# Shaping a minibinder for FrzA, side chain by side chain

FrzA is a CheW-like protein in the Frz chemosensory pathway of Myxococcus xanthus. The site considered here combines a proline-rich loop, a stretch of beta strands and a largely nonpolar face of the helix near the C-terminus.

The target sequence: MAPDRALAAQARPEQEFFCFRVGDLRLGVPSENVLEVLRAGLLTPLPRTPSFIMGVTGHRGEVLPVLDLLRFLSKGEARIGPRTRLFVGVTGSYVAGVVADTVLGLRRIPVADILPPPLGGDAAAEHLLGVVQASGNQEAINLLNFSKLLQTARQRAVAR

The starting design, a helical minibinder of 63 residues: MTAKEMLESLIEEVKRRYGAEKARAILEKLVMFFGEKGAEEYVASLSPEESREFIENAVDALN

Predicted complex (target, then binder):
Amino acid sequence: MAPDRALAAQARPEQEFFCFRVGDLRLGVPSENVLEVLRAGLLTPLPRTPSFIMGVTGHRGEVLPVLDLLRFLSKGEARIGPRTRLFVGVTGSYVAGVVADTVLGLRRIPVADILPPPLGGDAAAEHLLGVVQASGNQEAINLLNFSKLLQTARQRAVAR
Amino acid sequence: MTAKEMLESLIEEVKRRYGAEKARAILEKLVMFFGEKGAEEYVASLSPEESREFIENAVDALN
């Protein structure tokens, strides 16, 4: 029996993303970059850090720097409130907390539905893996390249 | 004093006052986020008052 279109369609690769909202942005990061989700407690500020570092908190006996993605992407400022969450993001040996206004959950997305980031967009586009358009009951979402985002955050922290 | 010596001095102060475990945790995260040279430059950029603030706040985050 020759391979047919039904087998190819059923083998469509998907990727899983942790989806969240911060400000007006709906974002996803690869679920492999997320270790856990925490309630956003009080953050302890540190002197002379870049504005996108909101502060630090303790996690499992370690200091966890916490990032404000809105400041990092020049899209506003994140706020901490009673419903605010942090997710613990990781790439390689690098670990940081990230503020999320709302956790939207895990979403499996066919790779074929991930469009390239818009060319000539704002600076935030350089940190995208791609974009997913709204379809049916699912809202549009921007997919972050978390490894690149953390690399850039570290470079900006050094350059101060 | 060099930037490296300034970082070493700050970490030795944490170790003396709060113990080796907290000193290790703070050094590891400075190096993780800034890199070795970046951590030295960050600490070297701090005034004496900012250094005290950093130590107190980083130690408080671990509690």

Binder helix 2 lies across the target's strands and helix, from Glu62 to Val158. Binder helix 3 and the loop after it meet target Pro47 and Arg48, while helix 4 runs from that same target loop toward target Gly58 and Val63.

All structures and outcomes described here come from computation, and none has been measured in a laboratory. Each step makes one or two substitutions in the current lead, the best-ranked binder so far, and is judged against it.

## Facing the target's helix and proline-rich loop

Step 1. What happens when Phe34Tyr and Asp60Lys are made together?

Result: The design ranks higher and becomes the current lead, carrying both substitutions forward. On helix 2, Phe34 touches target Ala157 and Val158, whereas tyrosine keeps only Ala157. On helix 4, Asp60 has no steady partner, but the longer lysine reaches target Thr44, and binder Asn57 gains a backbone hydrogen bond to that threonine. A closer fit to the loop may help, though neither substitution can be credited separately.

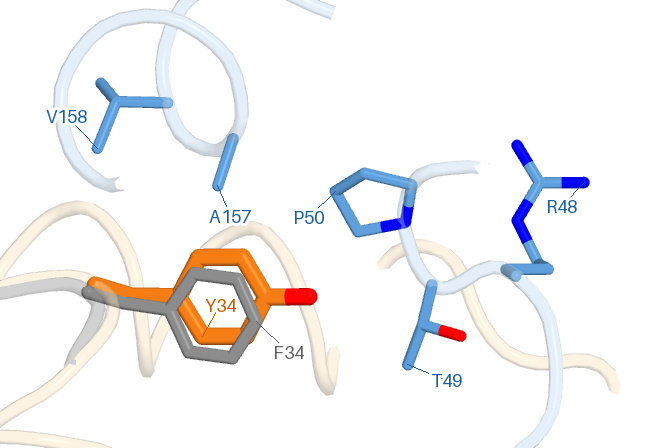
Phe34Tyr near target Pro50, Ala157 and Val158, with the old side chain gray, the new one orange and target residues blue. Each close-up shows one of several predicted models, with close polar atoms joined by dashes; only those that persist from model to model count as bonds in the text.

Step 2. How does the binder respond to Phe33Gln with Tyr42Asp?

Result: It ranks far worse. In the lead, Phe33 rests against target Ile53 and Ala157, while Tyr42 lies along target Arg48 and hydrogen-bonds to the backbone of target Pro47. With both rings replaced by polar groups, the binder cannot be placed reliably. Either loss could be responsible.

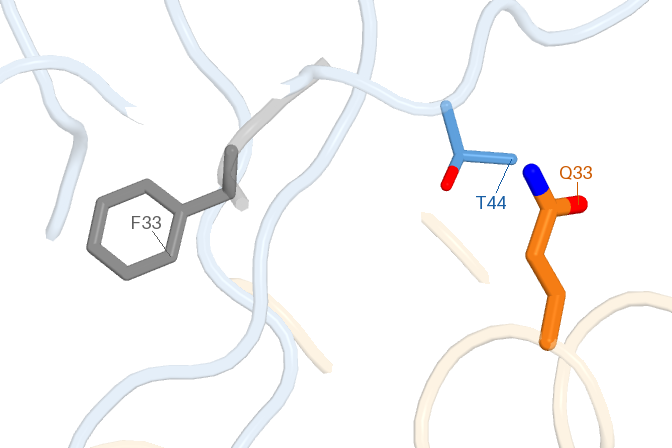
Phe33Gln and target Thr44, with the old binder laid onto the new pose.

Step 3. What does Met32Ser do on helix 2?

Result: This substitution is predicted to weaken binding. Methionine spreads over target Pro65, Tyr94 and Val95. Serine keeps the backbone hydrogen bond to target Arg154 but gives up that packing, probably because it is too short to cover the nonpolar patch.

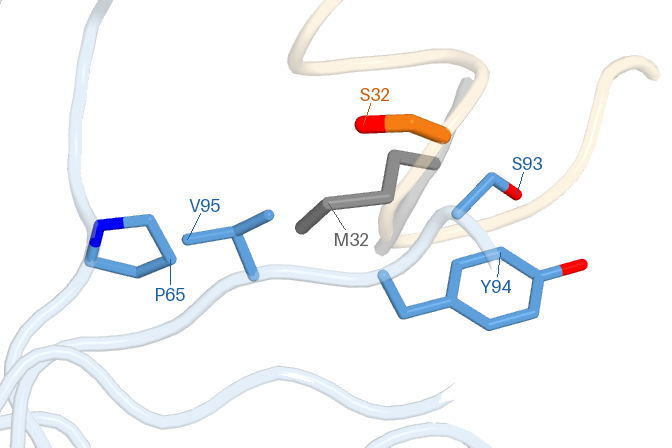
Met32Ser beside target Pro65, Ser93, Tyr94 and Val95.

Step 4. How does Tyr42Phe fare on helix 3?

Result: Predicted affinity falls sharply, and no dependable bound arrangement emerges. Phenylalanine retains the ring that lies against target Arg48 and lacks only the hydroxyl. That points to the hydrogen bond from Tyr42 to the backbone of target Pro47 as an important anchor.

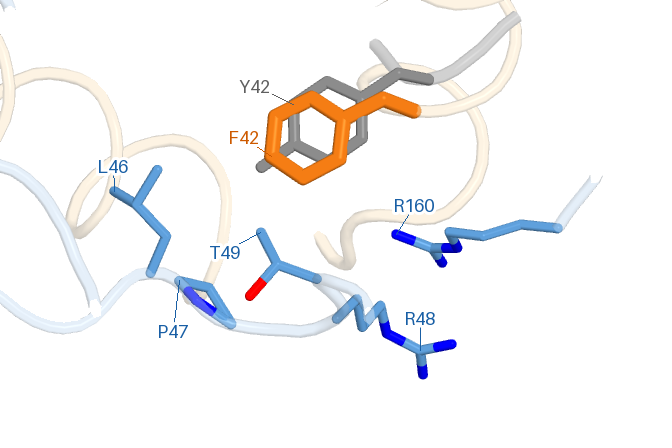
Tyr42Phe with target Leu46, Pro47, Arg48 and Thr49.

## Across the target's strands

Step 5. What follows from pairing Lys29Val with Ala61Gln?

Result: The pair ranks lower. On helix 2, valine touches target Val63 and Leu64 but cannot form lysine's salt bridge with target Glu62. On helix 4, Ala61 sits against target Val56 and Thr57; glutamine stays there and adds hydrogen bonds to the backbone of target Leu42 and Val56. Meanwhile, binder Met32 loses target Pro65 and Tyr94. The losses may outweigh the new bonds, but the two substitutions cannot be disentangled.

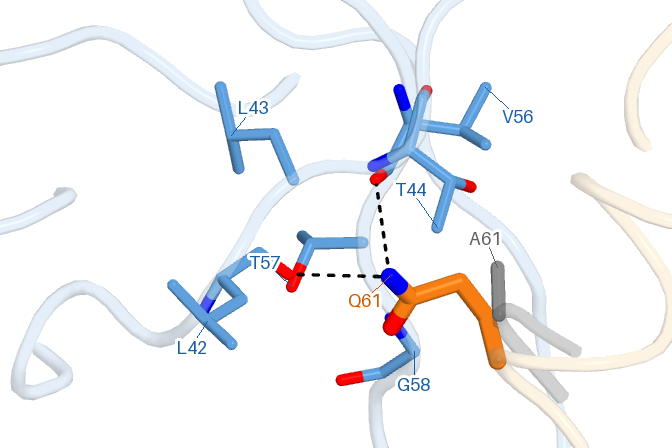
Ala61Gln among target Leu42, Thr44, Val56, Thr57 and Gly58.

Step 6. Where does Phe33Leu rank?

Result: It ranks far lower than the current lead. Leucine touches target Pro65 in place of Ile53 and Ala157, and the backbone hydrogen bond to target Arg154 disappears. Binder Asn57 and Lys60 also lose contacts with target Thr44. Being hydrophobic seems insufficient here: the ring's reach and flat shape probably matter.

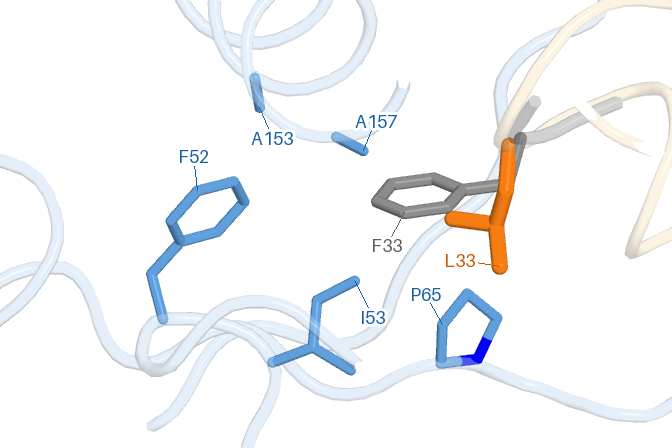
Phe33Leu near target Ile53, Pro65, Ala153 and Ala157.

Step 7. What is the effect of Glu28Ala on helix 2?

Result: The modelled interface deteriorates badly. Glu28 lies close to target Glu62, another negative charge, and alanine has no lasting target contact. Removing a repulsion would ordinarily help, so local chemistry does not explain the outcome. Farther away, target Thr44 loses its contact with binder Lys60 and its backbone hydrogen bond with binder Asn57.

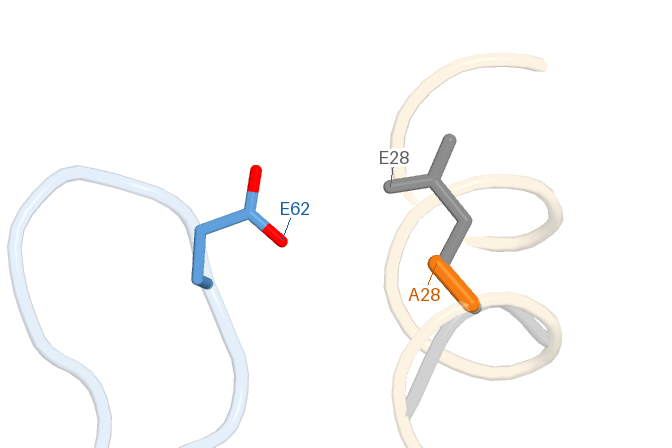
Glu28Ala next to target Glu62.

Step 8. What about Glu28Ala together with Met32Gln?

Result: The ranking is essentially unchanged, and the current lead stays. Ala28 again has no steady partner. Gln32 keeps target Tyr94, lets go of target Pro65 and Val95, and hydrogen-bonds to the backbone of target Ser93. Set beside step 7, glutamine offsets the cost of Ala28 in this background, perhaps through that new bond.

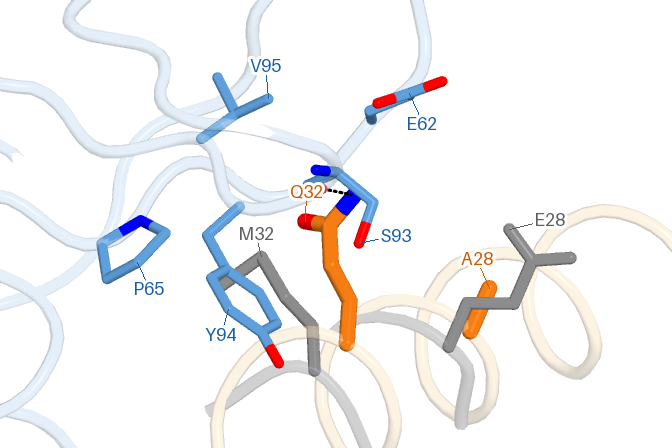
Met32Gln and Glu28Ala with target Glu62, Pro65, Ser93 and Tyr94.

## Around target Pro47

Step 9. How does Leu46Asp, in the loop between binder helices 3 and 4, play out?

Result: The variant ranks far worse. Binder Leu46 nestles against target Pro47 and Arg48, whereas the aspartate version has no trustworthy docking position. An acid might seem a natural partner for arginine, but this spot appears to prefer nonpolar contact with the proline ring and the arginine's hydrocarbon stem.

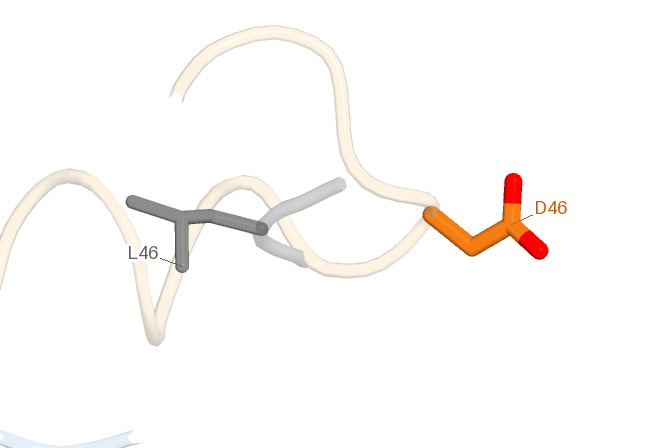
Leu46Asp, with the old binder laid onto the new pose and no target residue near enough to draw.

Step 10. What comes of Phe54Val on helix 4?

Result: Predicted affinity falls. Phenylalanine spans target Leu46 and Pro47, while valine reaches only the proline. The binder's own Leu46 also loses touch with target Pro47. The smaller side chain probably leaves this nonpolar cluster underfilled.

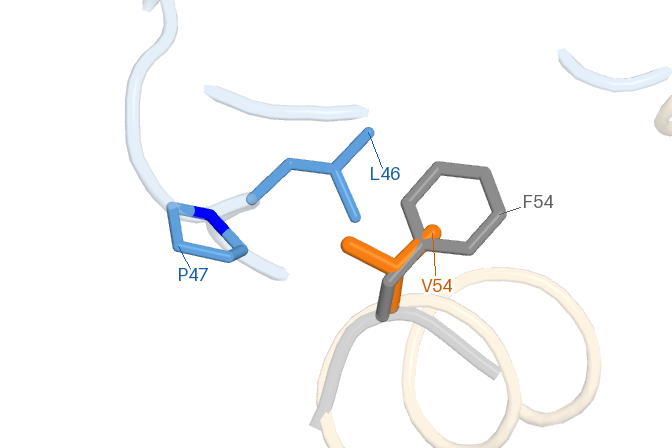
Phe54Val against target Leu46 and Pro47.

## Beside target Glu62 and Val63

Step 11. What does Leu62Asn do at the end of helix 4?

Result: It is predicted to weaken binding greatly. Binder Leu62 leans on target Glu62 and Val63, and with asparagine the binder's placement becomes uncertain. The two side chains are similar in size, which suggests that leucine's nonpolar surface is what counts.

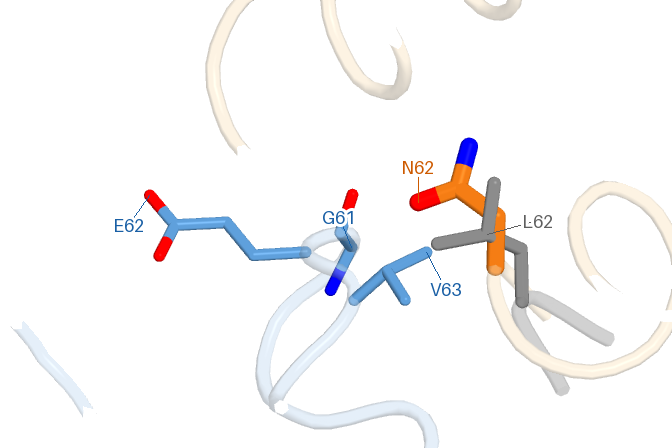
Leu62Asn near target Gly61, Glu62 and Val63.

Step 12. How does Lys29Thr compare with the current lead?

Result: It ranks slightly higher and is carried forward. Threonine gives up the salt bridge with target Glu62, stays against target Val63 and hydrogen-bonds to that valine's backbone. Binder Leu62 also picks up target Gly61. A short side chain bonded to the backbone may position the helix a little better than a flexible lysine. The valine of step 5 has a similar shape but no hydroxyl to make this bond.

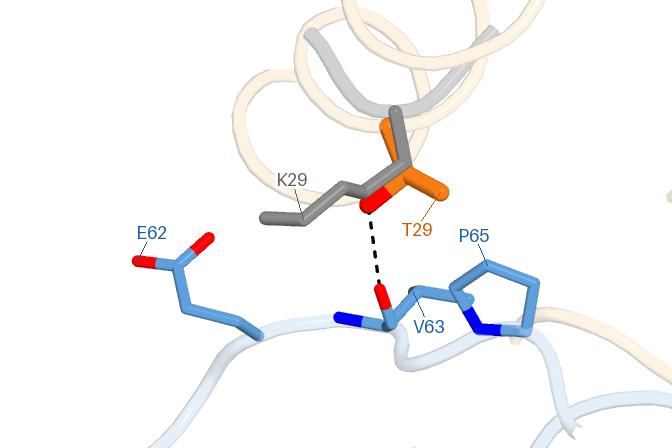
Lys29Thr beside target Glu62, Val63 and Pro65.

## Along binder helices 2 and 4

Step 13. What happens with Met32Ser and Phe33Ile combined?

Result: The modelled interface deteriorates severely. Serine loses methionine's contact with target Pro65 and only grazes target Tyr94, Val95 and Arg154. Isoleucine meets target Pro65 but leaves the ring's target partners, Ile53, Arg154 and Ala157. Their shares are unknown, though steps 3 and 6 suggest that shrinking either side chain is costly.

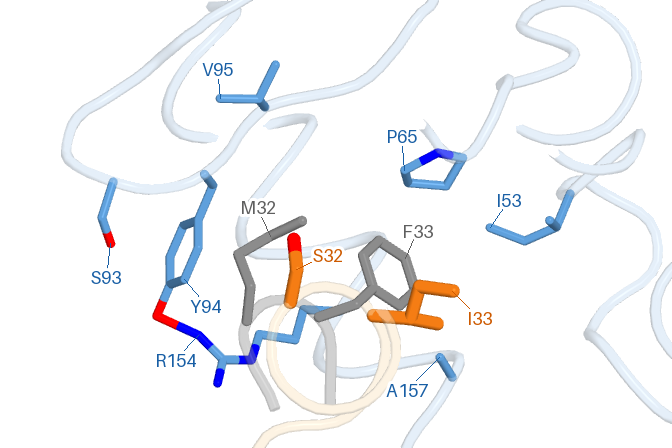
Phe33Ile and Met32Ser amid target Ile53, Pro65, Tyr94, Arg154 and Ala157.

Step 14. Where do Asn57Lys and Ala61Leu take the design?

Result: It ranks far lower. Lysine preserves asparagine's hydrogen bond to the backbone of target Pro45 but loses the backbone hydrogen bond with target Thr44. Leucine touches more of the target than alanine does, yet lacks the backbone-to-backbone bond with target Gly58. Binder Thr29 also loses its bond to target Val63, and binder Arg24 its salt bridge with target Glu62. Extra bulk at either position may push the binder out of register.

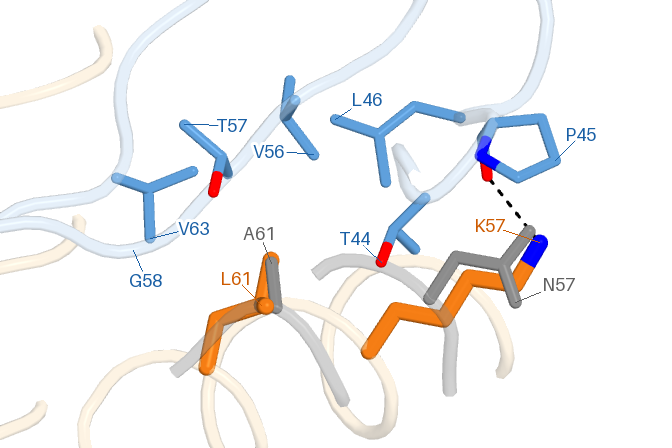
Ala61Leu and Asn57Lys with target Thr44, Pro45, Val56, Gly58 and Val63.

Step 15. What does Glu28Ala do now that its neighbour is Thr29?

Result: The modelled interface improves slightly, and Ala28 joins the current lead. Alanine makes no steady contact itself, but the like-charge pairing with target Glu62 is gone, and binder Phe33 gains target Pro65. Unlike in step 7, the contacts with target Thr44 survive. Relief from repulsion may therefore pay off only when the rest of the interface holds its position.

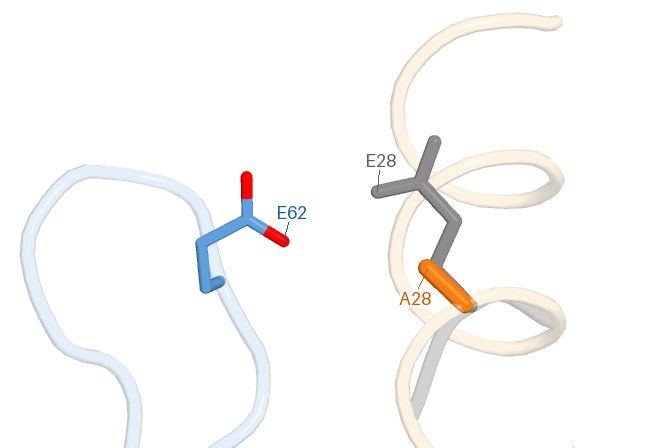
Glu28Ala and the nearby target Glu62.

Step 16. How does Tyr34Glu affect the fit to the target's helix?

Result: The design ranks about the same, so Tyr34 stays. In the current lead, tyrosine touches target Ala157 and Val158. Glutamate instead forms a salt bridge with target Arg160, while binder Phe33 adds contacts with target Leu150 and Ala153. The exchange appears roughly even.

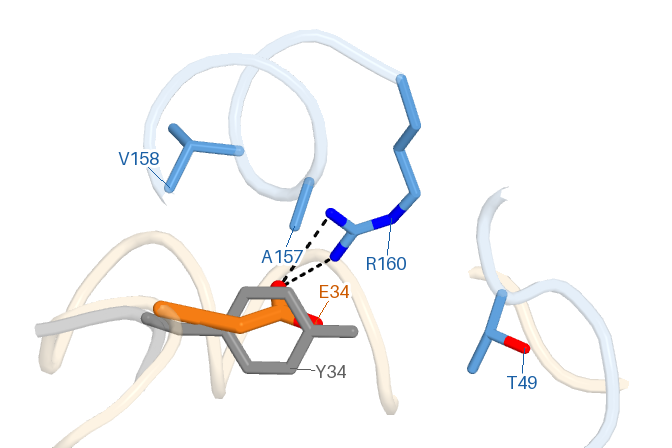
Tyr34Glu near target Ala157, Val158 and Arg160.

Step 17. What does Met32Gln do alongside Ala28 and Thr29?

Result: The variant ranks worse. Glutamine retains target Tyr94 and hydrogen-bonds to the backbone of target Val95, rather than Ser93 as in step 8. Binder positions 32 and 33 both lose target Pro65. In step 8, Phe33 and Lys29 still touch that proline, which may explain why glutamine is tolerated there.

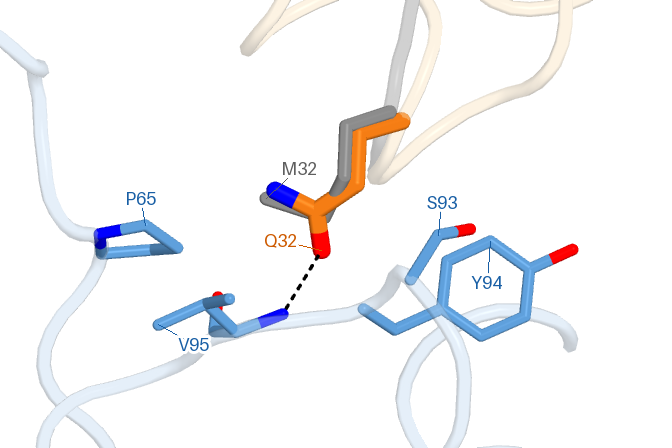
Met32Gln beside target Pro65, Ser93, Tyr94 and Val95.

Step 18. What is the outcome of Ala25Tyr with Asn57Leu?

Result: Predicted affinity falls steeply, and the complex cannot be modelled with confidence. Ala25, on helix 2, only brushes target Gly61, Glu62 and Val63, and tyrosine may be too large for that space. Leucine lacks the amide of Asn57, a residue that hydrogen-bonds with target Thr44 and Pro45. Either substitution, or both, could account for the drop.

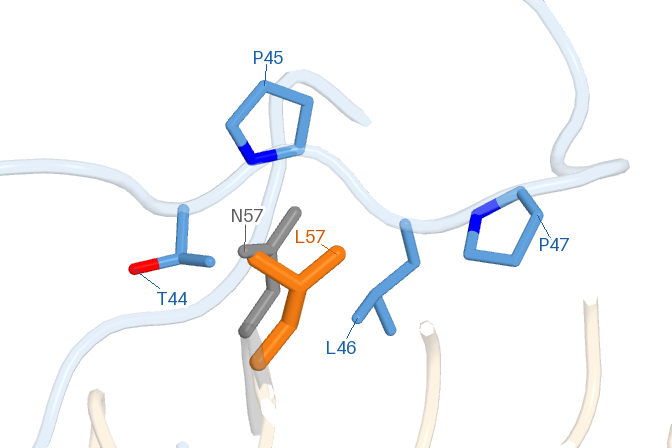
Asn57Leu with target Thr44, Pro45, Leu46 and Pro47.

## What FrzA wants from a binder

The best design is the lead from step 15, carrying Glu28Ala, Lys29Thr, Phe34Tyr and Asp60Lys. It ranks far better than the start, and its interface is predicted with confidence.

Its sequence: MTAKEMLESLIEEVKRRYGAEKARAILATLVMFYGEKGAEEYVASLSPEESREFIENAVKALN

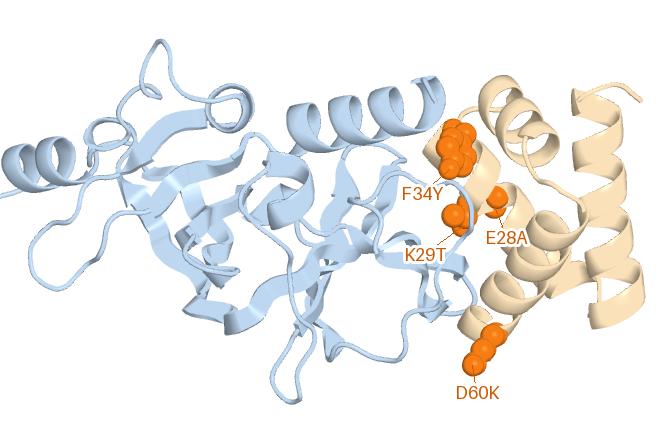
The whole final complex, with the target pale blue, the binder pale orange and side chains that differ from the start as orange spheres.

At the target's proline-rich loop, the predictions favor binder Tyr42 with its hydroxyl, a nonpolar Leu46 and a large Phe54. Along the target's strands and helix, they favor binder Phe33 and a nonpolar Leu62. Methionine suits binder position 32 in the best design, while glutamine's effect depends on its neighbours.

Hydrogen bonds to the target's backbone appear to align this packing, with threonine slightly preferred at binder position 29. Binder Asn57 and a small Ala61 look worth keeping, as does Lys60, though all were changed only in pairs. Position 34 accepts either tyrosine or glutamate. Alanine at 28 helps slightly beside Thr29 but ranks far worse with Lys29 and Met32.

Above all, the predictions argue against trimming the binder's rings at 33 and 54, removing the hydroxyl at 42, or putting short polar side chains at 32, 46 or 62.